User: The target is a bacterial DUF6883 domain-containing protein. Where does this minibinder sit on it?

Target: MKLGEIASRLVIDPRKLTEYALDSDNPLGRHKALVFEKRLGFSKTNATSLQRQIEALATSTEAVLQRTDQYGRHYRVDIEVSGAAGQQAVVRTGWTIAPGSDTAQFVTCYVVRNA

Starting binder: SSFAHVKAEVKIGDRTLTASIDVDLANGAPEVNLTIESEKAKVVKAEPFYGEESPDRARLIVTATVEYDGKKYTVVLSVDIDKNGKATARQLPQ

Here is the predicted structure of the unmutated complex.
Amino acid sequence: MKLGEIASRLVIDPRKLTEYALDSDNPLGRHKALVFEKRLGFSKTNATSLQRQIEALATSTEAVLQRTDQYGRHYRVDIEVSGAAGQQAVVRTGWTIAPGSDTAQFVTCYVVRNA
Amino acid sequence: SSFAHVKAEVKIGDRTLTASIDVDLANGAPEVNLTIESEKAKVVKAEPFYGEESPDRARLIVTATVEYDGKKYTVVLSVDIDKNGKATARQLPQ
């Protein structure tokens, strides 16, 4: 089932990218940021390019339910992303849909290892 | 530090056992190794998933299948890591 069949809206707070997943100065996120830069050429200075790809592709990509709890349904969506110089990698994105909500809230993303 | 080691008590069936969790964040994607301190237990799989995150705290939800004495159980753990690298863990309801 695709994320767009599960939720009618996606919301991405851009600070999840600029202050975490692409922030090489954040001790919790710097390893994600290092891999994004090395594999895809993304950093916080071009974060909008990554965000636009996530927004464009997530709704039409299969969503895997990870857990349901008091905070809602938590989904994983793996997206093929193109880097600034044409590199390709799979980016795992995390989403939460609160109970009774039709909106998927972006949690984070990171580059996964290709097989 | 990109690596954390933490223990939690987990209930598996009617038993309380100790789980040891190693978390490695150095490759960007979270990697976990979960063991149960019992010779009767085997962790069949353990998959991390990010929960709520902020600049100050990362929360991983680890869903594992544990075989204990021939029977399979689902065990769910929360591992919270603060910006100083300090980790805590607890079992969550299924």

Reply: Across helices, loops and strands, including target L28, K32, R67, T108 and Y110. All structures and binding effects here are model predictions, so experiments could show otherwise.

User: In the first trial, would P30E be preferred over the starting sequence?

Reply: No, the start is predicted to bind far better. Binder loop residue P30 rests against target Y110; with glutamate, no reliable complex emerges. Proline's rigidity may shape this loop.

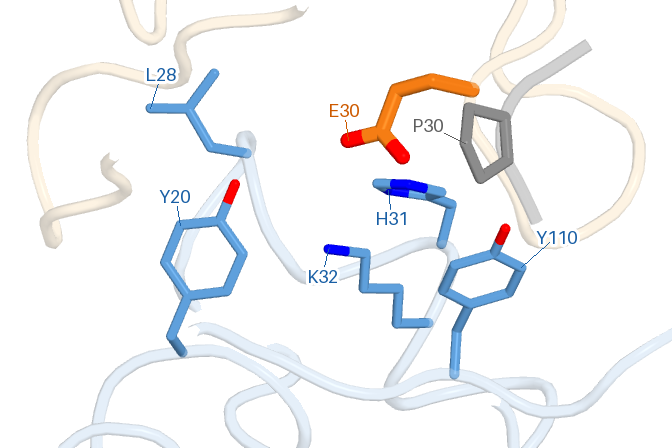
P30E near target H31, K32 and Y110, with the old side chain gray, the new orange and target residues blue. Here and below, any dashes link polar atoms that lie close in one sampled model; the text follows the consensus of the predictions, so the two can differ.

User: Is F49N a favourable substitution?

Reply: It is predicted to be neutral, so the parent sequence stays. Binder strand residue 49 trades packing against target Q66 and H74 for hydrogen bonds to Q66 and Y110, which may compensate.

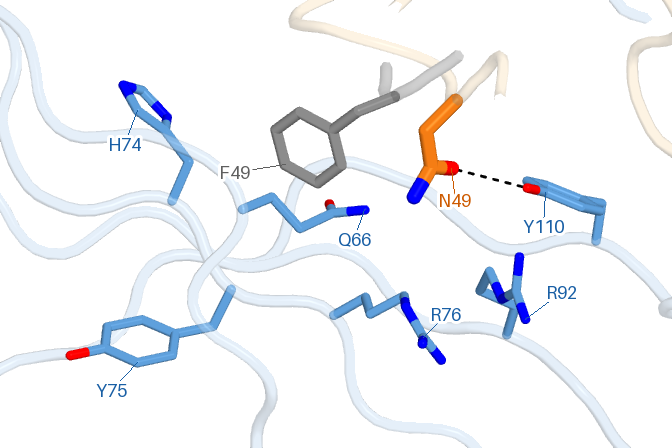
F49N with target Q66, H74 and Y110.

User: How does A29Y with E53K stack up against the parent sequence?

Reply: Far behind in the predictions, with no dependable placement. Binder A29 touches target Y110, while E53 salt-bridges target K32 and hydrogen-bonds T108. Added bulk or reversed charge could be responsible.

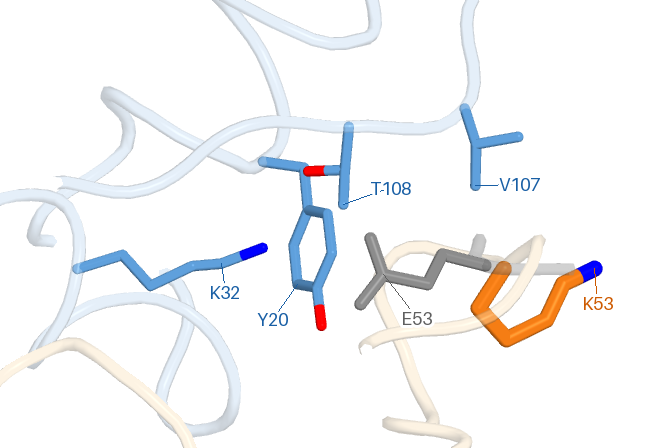
E53K with target Y20, K32 and T108.

User: Do A26V, E53K and A58S together weaken binding?

Reply: Yes, in the model. The binder shifts, and its K53 exchanges target K32 and T108 for D23, Y20 and the E19 backbone. Binder S58 adds a hydrogen bond to target N26, while V26 has no steady partner. The new contacts apparently fail to replace the old.

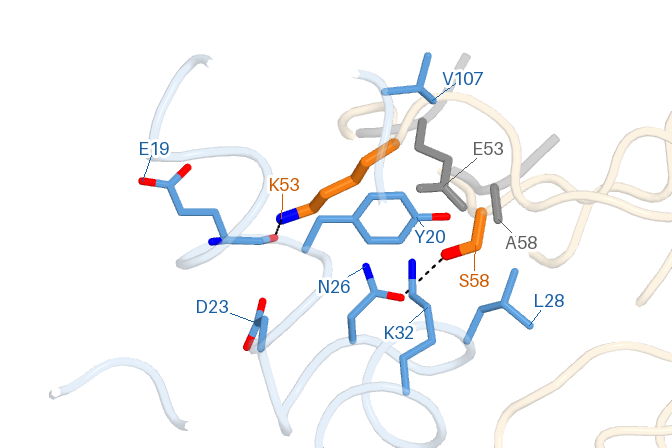
E53K and A58S with target E19, Y20, D23, N26 and K32.

User: Characterise the outcome of P30Y with I61Y.

Reply: Greatly impaired predicted binding, with no credible arrangement. Bulky rings replace the binder's proline against target Y110 and its isoleucine grazing target R67. Either might fit poorly.

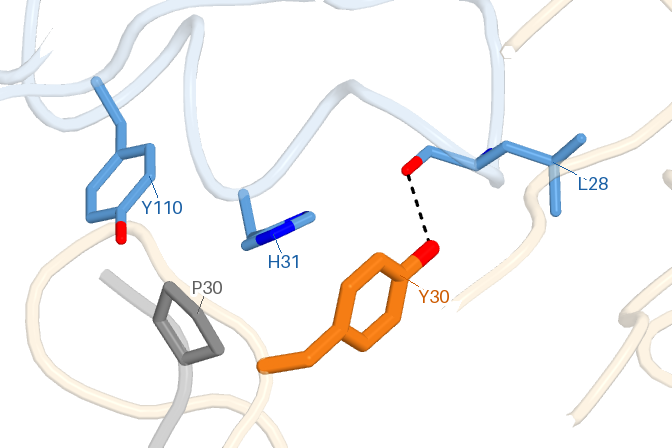
P30Y with target L28, H31 and Y110.

User: I need a binder at least as good as the parent sequence. Does P30V with R57H clear that bar?

Reply: No, it is predicted to fall far short, without a trustworthy pose. Binder R57 only brushes target L28, so I suspect the loss of proline beside target Y110, though this trial cannot separate them.

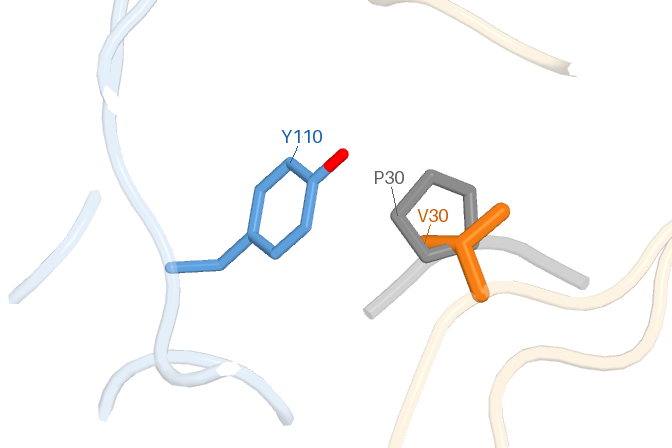
P30V laid onto the earlier pose, beside target Y110.

User: Would the A26K, I61L, L92I variant be preferred?

Reply: Yes, it is predicted to bind better and becomes the parent sequence. Binder K26 still skims target H31, and L61 and I92 stay by target R67. Elsewhere, binder F3 reaches target L28 and the P55 backbone hydrogen-bonds target N26. The contacts single out no substitution.

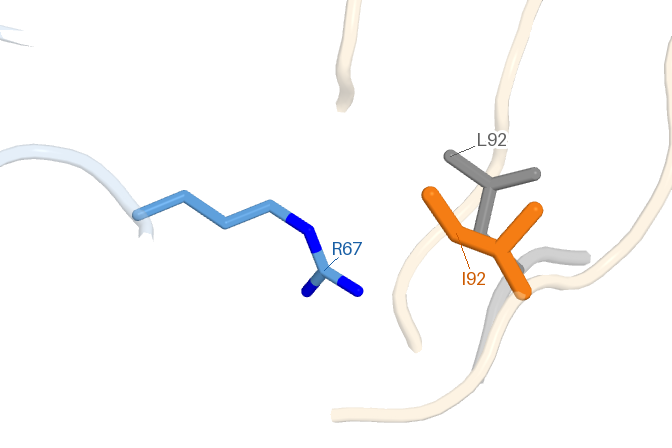
L92I with target R67.

User: Are K26Q, F49Q and G51Q favourable together?

Reply: No, they are predicted to be unfavourable. Binder Q26 changes little, and Q51 gains target D69 and H74. But Q49 keeps only target Q66, and binder I92 and P93 release target R67. Those losses may outweigh the gains.

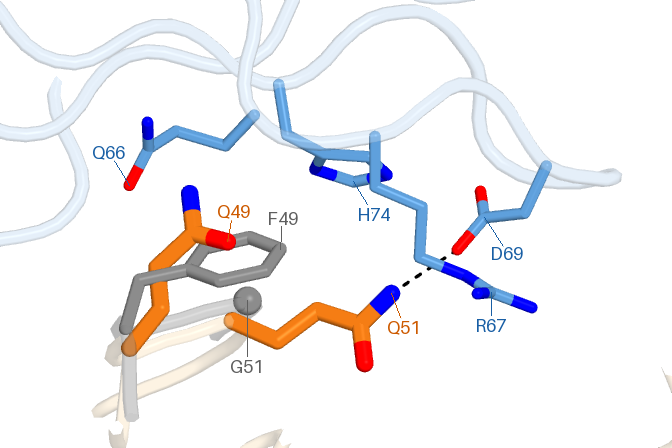
G51Q and F49Q with target Q66, R67, D69 and H74.

User: How does Y50V with G51I stack up?

Reply: Ahead in the predictions, so both are carried forward. On the binder's strand, V50 keeps target T108 but gives up K32 and Y110, while I51 nestles against target H74, which glycine hardly reaches. Added nonpolar packing may help, though neither substitution is tested alone.

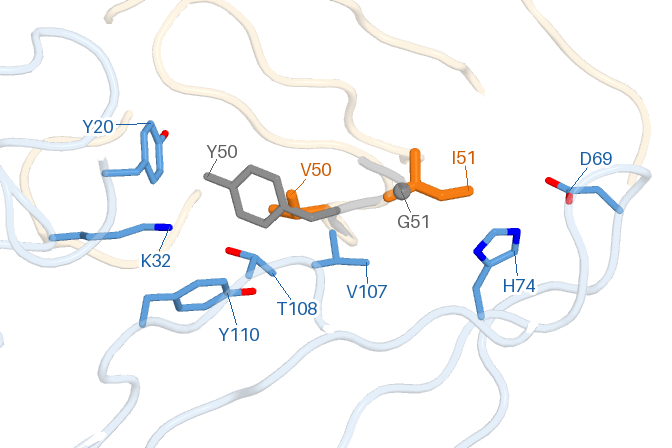
Y50V and G51I with target K32, H74, T108 and Y110.

User: Does A29E weaken binding?

Reply: No, it strengthens predicted binding and joins the parent sequence. Binder E29 hydrogen-bonds target Y110, where alanine offers only packing. The pose shifts: binder P30 leaves Y110, while N27 meets target V35 and hydrogen-bonds the V111 backbone. These polar links plausibly anchor the loop.

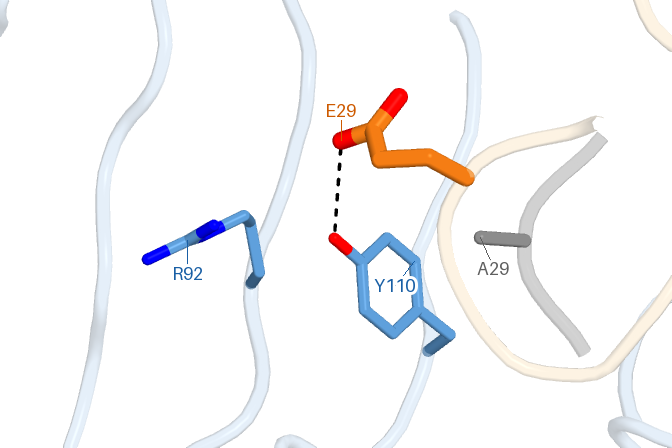
A29E with target R92 and Y110, the old binder laid onto the new pose.

User: Characterise the outcome of E29Q with S54T.

Reply: Impaired predicted binding. Binder Q29 swaps the hydrogen bond to target Y110 for packing and a bond to the R113 backbone, while T54 remains peripheral. The pose moves and binder N27 loses target V35 and V111, possibly explaining the decline.

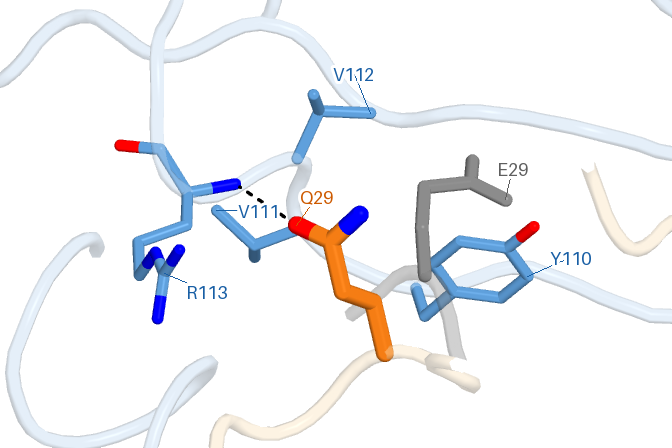
E29Q with target Y110, V112 and R113, the old binder laid onto the new pose.

User: Does the N27L, P55A, I81M variant at least match the parent sequence?

Reply: No, it is predicted to fall well short. Binder L27 lacks the amide to hydrogen-bond target V111, A55 loses proline's packing against target R15 and E19, and M81 scarcely reaches target L28. The pose shifts, and each loss could contribute.

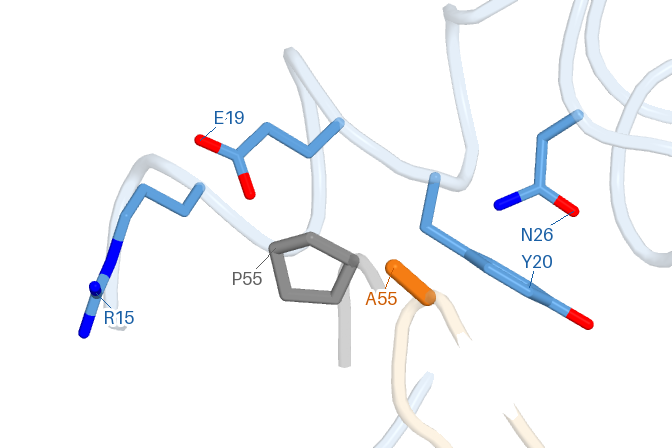
P55A with target R15, E19, Y20 and N26.

User: Would the I51E, E52L, I92V variant be preferred?

Reply: No, the parent sequence is predicted to bind far better. Its I51 and I92 now lean on target Y71, and both replacements leave that ring as the pose shifts. Binder E51 salt-bridges target R67 but approaches the like-charged D69, while L52 stays marginal. Lost packing and repulsion may both matter.

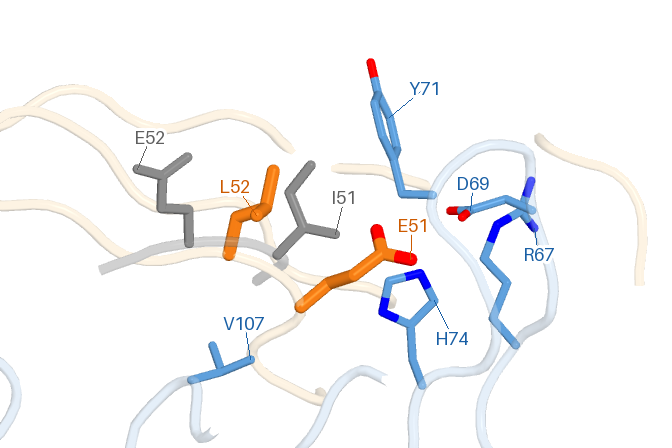
I51E and E52L with target R67, D69, Y71 and V107.

User: Is E53K alone favourable?

Reply: No, it is predicted to be strongly unfavourable, leaving no convincing complex. Binder E53 pairs with target K32, hydrogen-bonds T108 and lies against Y20. Lysine in the same spot would presumably repel K32.

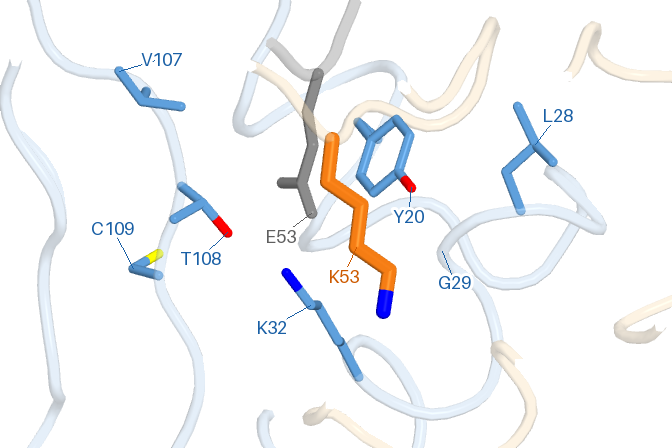
E53K laid onto the earlier pose, with target Y20, K32 and T108.

User: How does E53D stack up?

Reply: Roughly level in the predictions, so the parent sequence keeps glutamate. Aspartate retains the bonds to target K32 and T108 and adds one to Y20. Charge seems to matter more than length here.

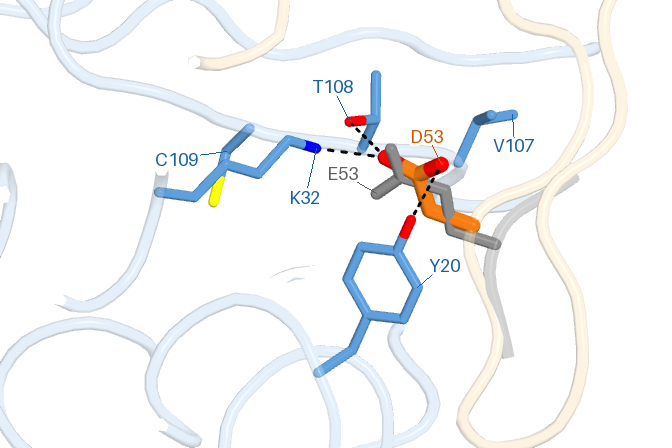
E53D with target Y20, K32 and T108.

User: Do V50H, E53Y and S54L together weaken binding?

Reply: Yes, severely in the model, which finds no settled pose. Larger side chains replace binder V50 against target T108 and S54 near target Y20, and tyrosine removes the charge facing target K32. That lost charge is a likely, but unisolated, cause.

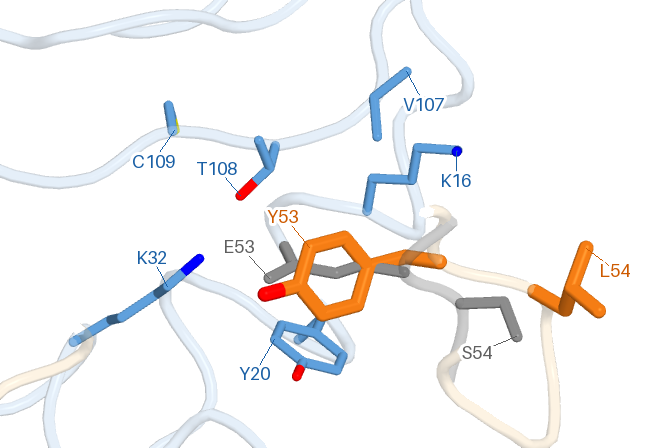
E53Y and S54L laid onto the earlier pose, with target Y20, K32 and T108.

User: Which design is best overall?

Reply: The one carrying A26K, A29E, Y50V, G51I, I61L and L92I, predicted to bind far better than the start.

Final binder: SSFAHVKAEVKIGDRTLTASIDVDLKNGEPEVNLTIESEKAKVVKAEPFVIEESPDRARLLVTATVEYDGKKYTVVLSVDIDKNGKATARQIPQ

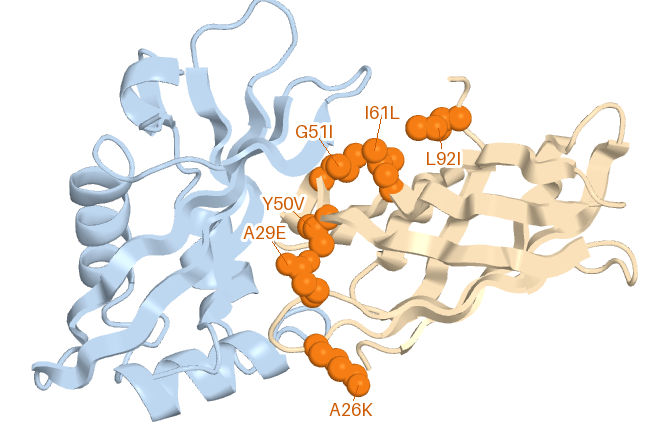
The final complex, with the target pale blue, the binder pale orange and substituted side chains as orange spheres.

User: What does this target want from a binder?

Reply: The predictions favour an acidic residue at binder position 53, facing target K32 and T108, and glutamate at 29, hydrogen-bonding target Y110. The best design also sets binder N27 against the target V111 backbone, V50 against T108, P55 against R15 and E19, and I81 against L28. Its nonpolar I51, L61 and I92 gather around target Y71, although their individual contributions are unresolved. Binder position 49 accepts phenylalanine or asparagine.

The predictions argue against lysine at binder position 53 and, less certainly, an acid at 51 beside target D69. They also favour keeping binder P30: every variant replacing it fares far worse, perhaps through altered loop shape, since it no longer rests on target Y110 in the final complex.